# Mutating a minibinder against a DUF4926 domain-containing protein

The target is a bacterial DUF4926 domain-containing protein, or possibly one domain of it: MIAEHAYAVLTRDMPEHGLASGDVGVVIHIHRQSGKDEPIGYMLELFTVDGRSIGEVSVPADAVRAVNDNDRVQVRPVAAE

The starting design is a minibinder of 81 residues: DPDFPEEPPDEDGLERYLEGLPYSNVKRKVERWLERVREEPGSPRGEFYRALLRVAVRVALRKVEREGDREFLRYIREILR

The predicted pose of the binder on its target:
């Protein structure tokens, strides 16, 4: 369970969204079913390393985990726009 | 279905989040979320994005004058019509 405005990291590739395991985003919305606390998904905002917003994507809750203090930043190129 | 929001966004929390972003990121969100609204203008997903858009427009209006982006200010005014 990841809080709104916290960082989350993908734990698997999501090629349908152009995303890879290890990609980091900020949770800007938690998808829940009505009457249930357990999240079914998270809407993530994604950024380049220099802070430019790439966009938002919703992912299943089981495709992400919260970042932790031991995580290290990795980089991969995103197509230029 | 994580792409199918059942709950509305926390608009106050989202506003605080967007206020901390650079203007260019907020501008991108206005453009992107307007596109999402136009794709499904009467659906629950469309209404969700309309709520996101409402917040982003409010934040963009506070930032746009200091940025001197008169073309985008005109664009926002057209959205609000």
């Amino acid at each position: 369970m990841i809080a709104e405005h916290a960082y989350a990291v993908l734990t698997r590739d999501m090629p349908e969204h152009g995303l890879a395991s290890g990609d980091v985003g900020v949770v800007i919305h938690i998808h829940r079913q009505s009457g249930k606390d357990e999240p079914i998904g998270y809407m993530l905002e994604l950024f380049t390393v220099d802070g430019r917003s790439i966009g938002e994507v919703s992912v299943p809750a089981d495709a992400v985990r919260a970042v932790n203090d031991n995580d290290r930043v990795q980089v991969r190129p995103v197509a230029a726009e | 279905d994580p792409d199918f929001p059942e709950e509305p966004p926390d608009e106050d929390g989202l506003e605080r989040y967007l206020e901390g972003l650079p203007y260019s990121n907020v501008k991108r969100k206005v453009e992107r979320w307007l596109e999402r609204v136009r794709e499904e203008p009467g659906s629950p997903r469309g209404e969700f994005y309309r709520a996101l858009l409402r917040v982003a427009v409010r934040v963009a209006l506070r930032k746009v004058e200091r940025e001197g982006d008169r073309e985008f200010l005109r664009y926002i005014r057209e959205i609000l019509r």

The site consists of several target strands and their neighboring loops. It combines hydrophobic side chains (V26, I28, M43), histidines (H5, H29, H31) and acids (E4, E45, E56). The binder meets it with an N-terminal loop and three helices: helix 1 supplies Y17, helix 2 supplies several polar and basic residues, and helix 3 supplies F48, Y49 and L52.

The structures and effects described here are all computational, so prediction, not assay, decides each outcome. Each variant is built on and compared with the reference, the best design so far, which is initially the starting design.

1. Status of P9->L: predicted affinity is diminished versus the reference. Binder P9 lies in the N-terminal loop and only grazes target H29. Leucine packs against that histidine, and binder E7 gains contact with target R32. The added contacts do not explain the decline. One possibility is that the proline ring, which restricts backbone rotation, holds the loop in a useful shape.

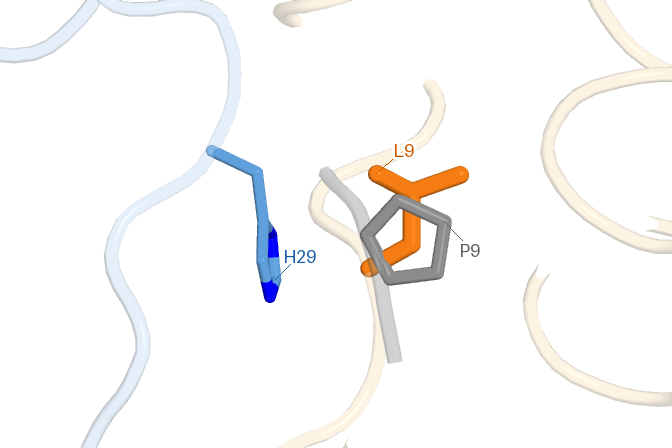
P9->L beside target H29, with the old side chain in gray, the new one in orange and the target residue in blue. Only one of the repeated predictions is pictured each time, with dashes for its possible hydrogen bonds; the text goes by what most predictions agree on, which may be fewer bonds.

2. All told, the P9->Q variant is predicted to bind the target more weakly. Glutamine rests against target H29 and forms hydrogen bonds to it and to the backbone of target I28. A hydrophobic and a polar replacement thus both add contacts yet lose ground, which suggests that proline contributes mainly through loop conformation. P9 stays.

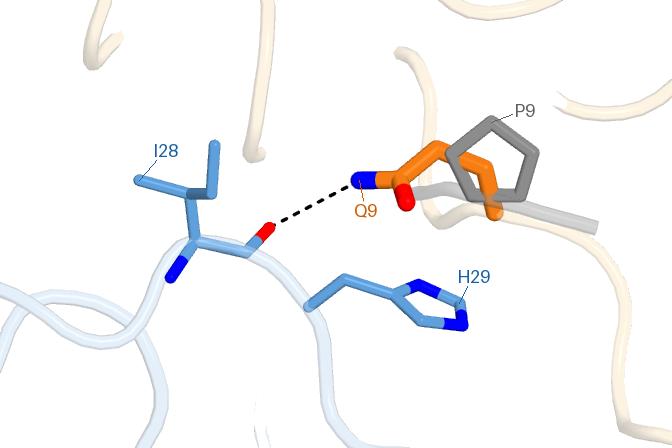
P9->Q with target I28 and H29.

3. The modelled complex between the target and the E6->Q, L14->F variant is less tight than that of the reference. In the binder loop, E6 lies against target Q33 and bonds to the backbone of target S34, whereas Q6 has no stable partner. In helix 1, L14 skims target H5, while the larger F14 packs against target I28. Binder L52 also loses contact with target M43. The cost cannot be assigned to either mutation alone, and neither is kept.

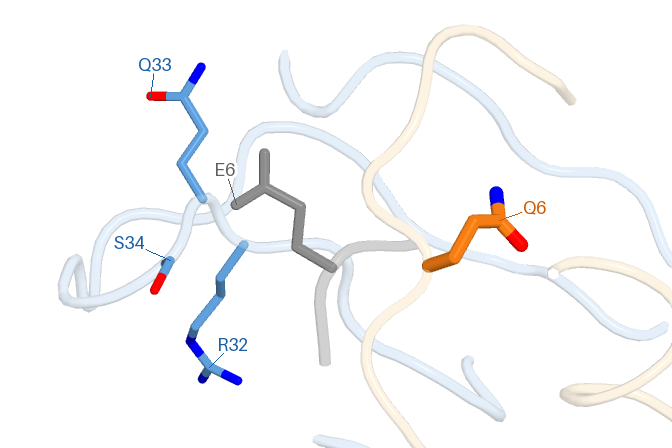
E6->Q with target R32, Q33 and S34.

4. The G13->S variant's predicted affinity rises above that of the reference. Glycine, in helix 1, offers only a backbone hydrogen bond to target H5. Serine preserves this bond and adds side-chain hydrogen bonds to target E4 and H5. Its small hydroxyl group probably suits the position because it reaches two polar neighbors while demanding little room. This variant becomes the reference.

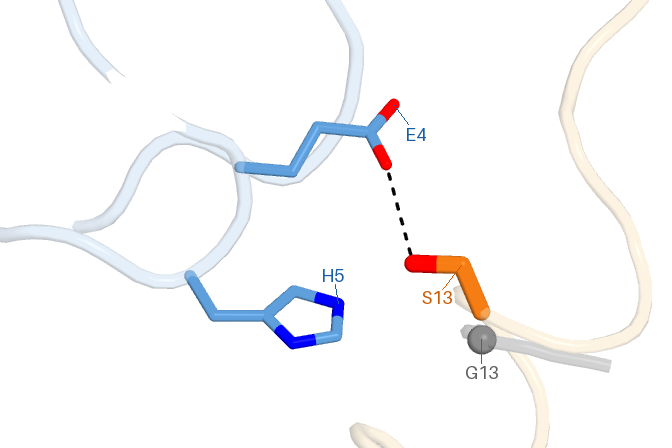
G13->S with target E4 and H5.

5. Computed binding by the S43->T variant resembles that of the reference. Binder position 43 lies in a loop, where neither serine nor threonine makes lasting contact with the target. The extra methyl group apparently has nothing to act on, and the reference is unchanged.

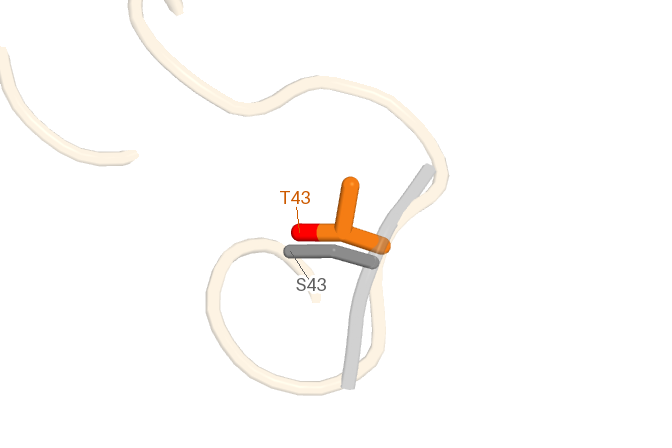
S43->T, with no target residue near enough to be drawn.

6. When D10->N is introduced into the reference, predicted binding is left essentially unchanged. The binder's loop residue D10 places a negative charge near target E4. Asparagine removes the charge but establishes no contact of its own. The repulsion may simply be weak, as it often is between charges exposed to water. D10 stays.

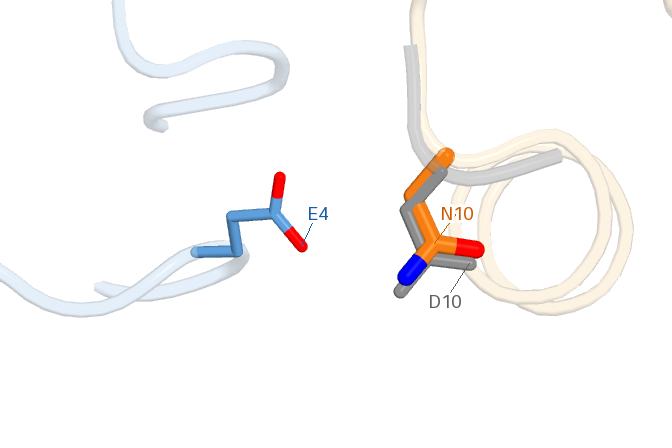
D10->N with target E4.

7. Status of Y17->M: predicted affinity is greatly diminished. From helix 1, the tyrosine packs against target H5, V26, I28 and E45 and forms a hydrogen bond to E45. With methionine, the binder can no longer be placed reliably on the target, so its new contacts are unknown. A flexible thioether presumably cannot replace a broad ring that covers hydrophobic surface and presents a hydroxyl to an acid. Y17 is retained.

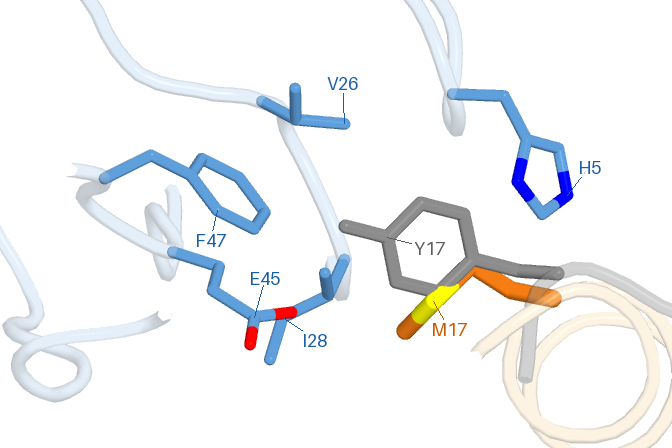
Y17->M with target H5, V26, I28, E45 and F47.

8. All told, the D3->N, E7->N variant is expected to bind the target more strongly. Both mutations replace an acid in the N-terminal loop with a neutral amide. D3 has no steady contact, and N3 merely brushes target H31. E7 touches target H29 and R32 through G35 only lightly, but N7 bonds to H29 through both backbone and side chain, bonds to the backbone of target I30 and R32, and packs against that arginine. Nearby, binder P5 gains packing with target H29 and binder E6 gains hydrogen bonds to target S34, although binder S13 loses its backbone bond to target H5. The contacts point to N7, but no variant isolates it. Both mutations enter the reference.

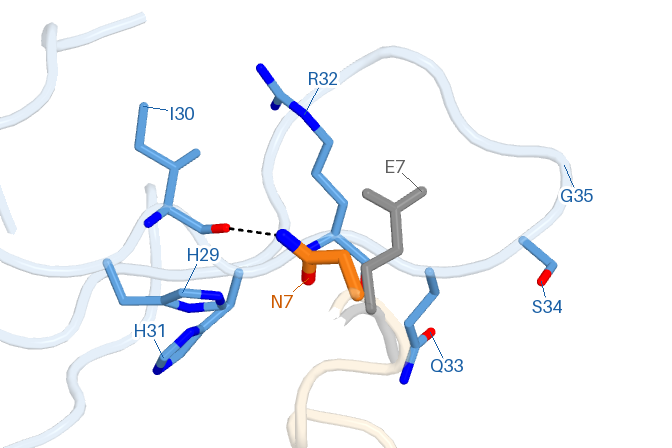
E7->N with target H29, I30, H31, R32, Q33, S34 and G35.

9. The complex between the target and the F4->D, R32->A variant is predicted to hold less tightly than that of the reference. Loop residue F4 lightly touches target Q33 and I40, and binder R32, in helix 2, forms a salt bridge with target E56. Neither replacement keeps a contact. The loop also shifts: binder P2 gains contacts with target H31 and V59, while P5 leaves target H29 and H31 and E6 loses a backbone bond to target R32. The lost ring, the lost salt bridge or the more negative charge could be responsible, and the pair is dropped.

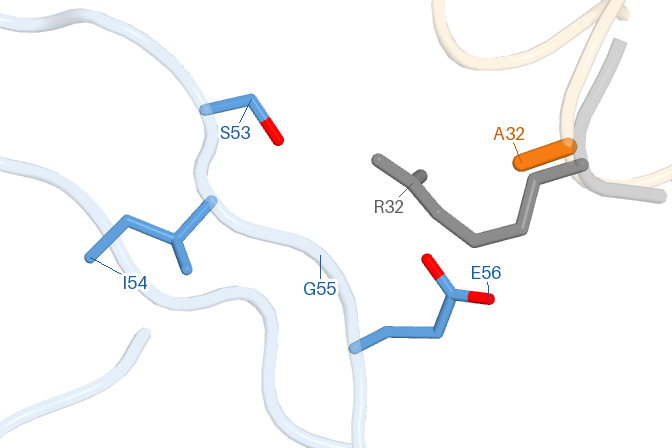
Binder R32->A with target S53, I54, G55 and E56.

10. The F4->N, F48->Q variant's computed affinity sinks far below that of the reference. Two aromatic rings become polar amides. Binder F4 only skirts target Q33 and I40, whereas F48, in helix 3, packs against target H29 and M43. No dependable bound arrangement emerges for the variant. Loss of the F48 packing is a plausible cause, though this pair cannot separate the two effects. Both phenylalanines stay.

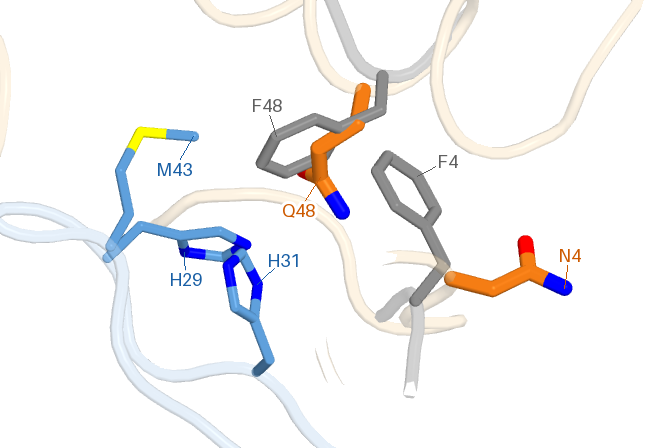
F48->Q and F4->N with target H29, H31 and M43.

11. Predicted binding by the R32->Q variant resembles that of the reference. The binder trades its arginine's salt bridge to target E56 for a hydrogen bond to the backbone of target I54. Along helix 2, R28 and K29 gain packing against target S53 and E45 respectively, while W33 loses its packing against target E56. This salt bridge seems replaceable when another polar contact takes over, but the exchange brings no advantage and is not kept.

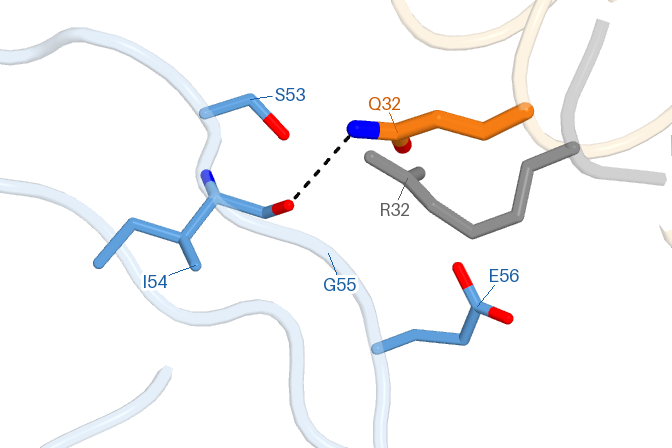
Binder R32->Q with target S53, I54, G55 and E56.

12. When P2->Y and P5->Q are introduced together, modelled binding remains essentially the same. In the binder loop, P2 grazes target I40 and P5 packs against target H29 and H31; neither new residue finds a steady partner. Binder E6 and N7 lose hydrogen bonds, while F48 gains contact with target H31 and S13 recovers its backbone bond to target H5. These gains may offset the losses. The reference stands.

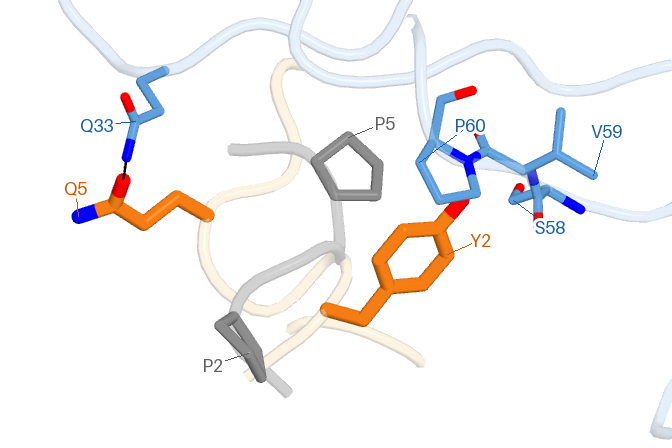
P5->Q and P2->Y with target Q33, S58, V59 and P60, the old binder being superimposed on the new pose.

13. Status of F48->N: predicted affinity is sharply diminished versus the reference. The short, polar asparagine gives up the ring's packing against target H29 and M43 and scarcely reaches H29 and H31. Binder N7 and P8 also lose hydrogen bonds to target H29, so F48 may help organize the loop's contacts as well as cover the methionine. This single mutation supports the suspicion raised by variant 10, and F48 is retained.

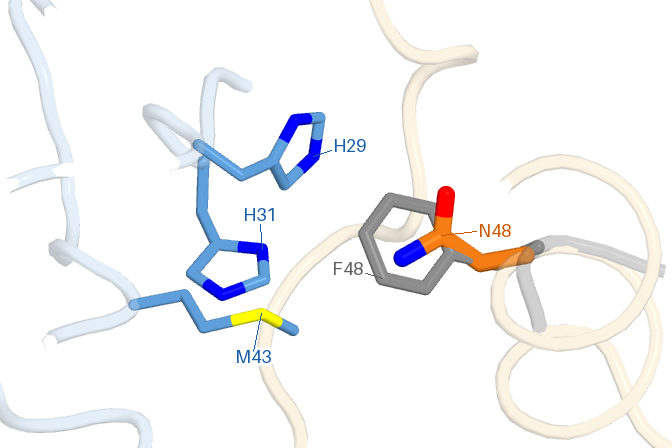
F48->N with target H29, H31 and M43.

14. All told, the E6->Y variant is predicted to bind the target more strongly. Binder E6 makes a backbone bond to target R32, packs against Q33 and forms hydrogen bonds to S34. Tyrosine exchanges these for packing against target H31. Binder F4 now settles against target H31, G41 and S58, although P5 and P8 lose contacts with target H29. The likely benefit is a reseated loop that lays two aromatic rings on the strands. Glutamine in variant 3 also gives up the E6 contacts, but supplies none in return. Y6 joins the reference.

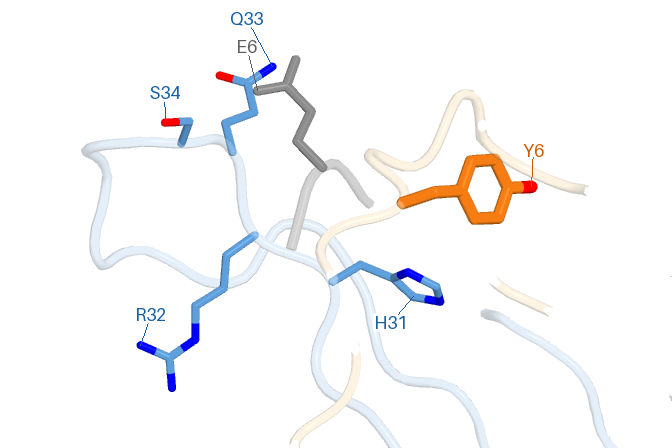
E6->Y with target H31, R32, Q33 and S34.

15. The modelled complex between the target and the L18->Y, K29->A variant is about as tight as that of the reference. Position 18, in helix 1, has no stable target contact with either side chain. Alanine at position 29, in helix 2, removes salt bridges to target E45 and E56. Binder Y17 loses packing with target E45, and W33 exchanges its bond to target E56 for packing against I28. Binder R32, however, gains a salt bridge to E45 and may stand in for the lysine. Neither mutation is kept.

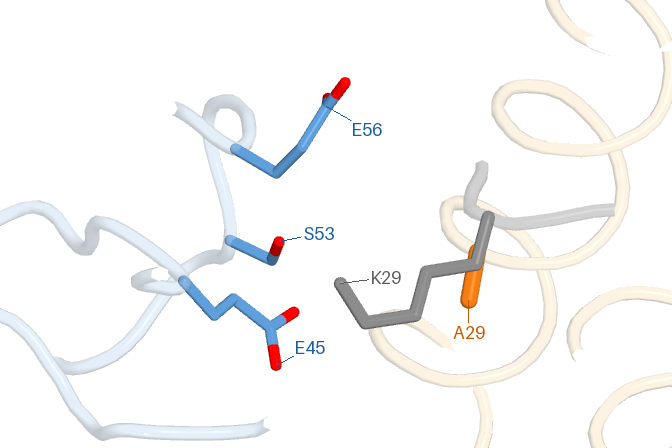
K29->A with target E45, S53 and E56.

16. The K29->A, R36->K variant's expected affinity stays level with the reference. The K29 salt bridges again disappear, and binder R32 again picks up target E45. Farther along helix 2, R36 has no steady contact and K36 only just reaches target E56, while L52 in helix 3 loses contact with target M43. The repeated response suggests that the binder's basic residues can cover for one another. The reference is unchanged.

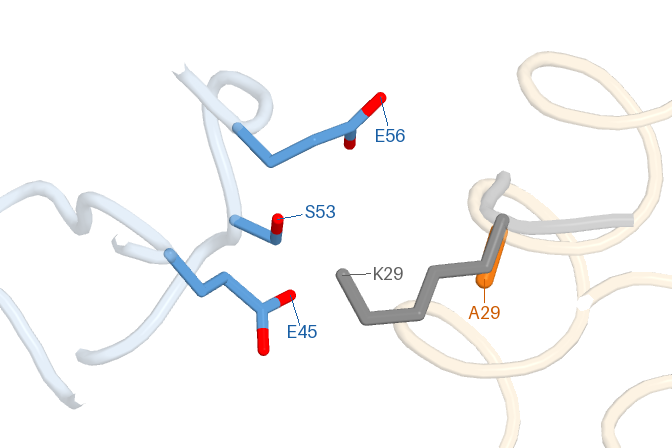
K29->A in the K29->A, R36->K variant, with target E45, S53 and E56.

17. Predicted binding by the R36->K variant resembles that of the reference. Neither arginine nor lysine engages the target steadily from this helix 2 position, and the charge is conserved. Because the mutation is neutral alone, it is unlikely to conceal a large cost of K29->A in variant 16. It is not carried forward.

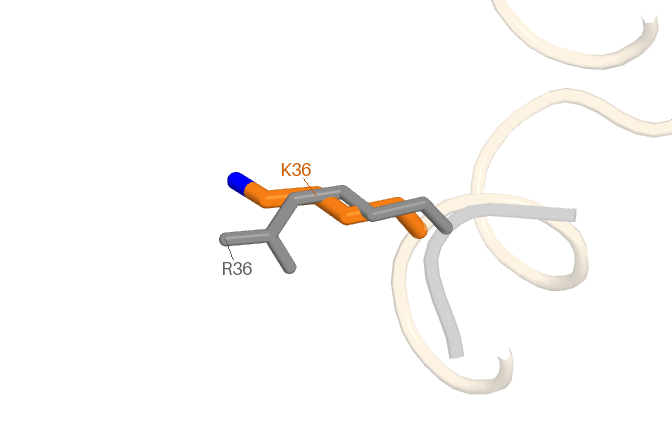
R36->K, with no target residue near enough to be drawn.

The best design overall is variant 14, which carries D3->N, E6->Y, E7->N and G13->S. It is predicted to bind far better than the starting design, and its interface is modelled with confidence.

Its sequence is: DPNFPYNPPDEDSLERYLEGLPYSNVKRKVERWLERVREEPGSPRGEFYRALLRVAVRVALRKVEREGDREFLRYIREILR

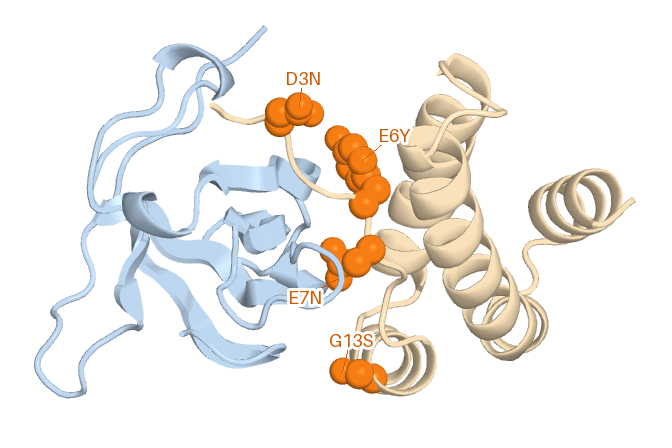
The whole final complex, with the target in pale blue, the binder in pale orange and the side chains that differ from the start as orange spheres.

Against this target, the predictions favor two aromatic anchors on the binder. Y17 covers target H5, V26 and I28 and bonds to E45, while F48 covers target H29 and M43, with binder Y49 and L52 also resting on M43. Methionine at position 17 and polar amides at position 48 accompany the largest predicted losses and are best avoided.

Around these anchors, the predictions favor a small hydroxyl at binder position 13, facing target E4 and H5, and a less acidic N-terminal loop fitted along target H29 to Q33. In that loop, N7 (introduced with N3) bonds to the target backbone, and the rings of F4 and Y6 pack against target H31. Proline is preferred at position 9, even over leucine or glutamine, which touch the target more.

Helix 2 is more tolerant. Its basic residues complement target E45 and E56, but binder K29->A or R32->Q appears to cost little while the other basic residue remains; R32->A combined with F4->D is disfavored. The changes tried at binder positions 10, 18, 36 and 43 create no steady target contact and bring no predicted gain.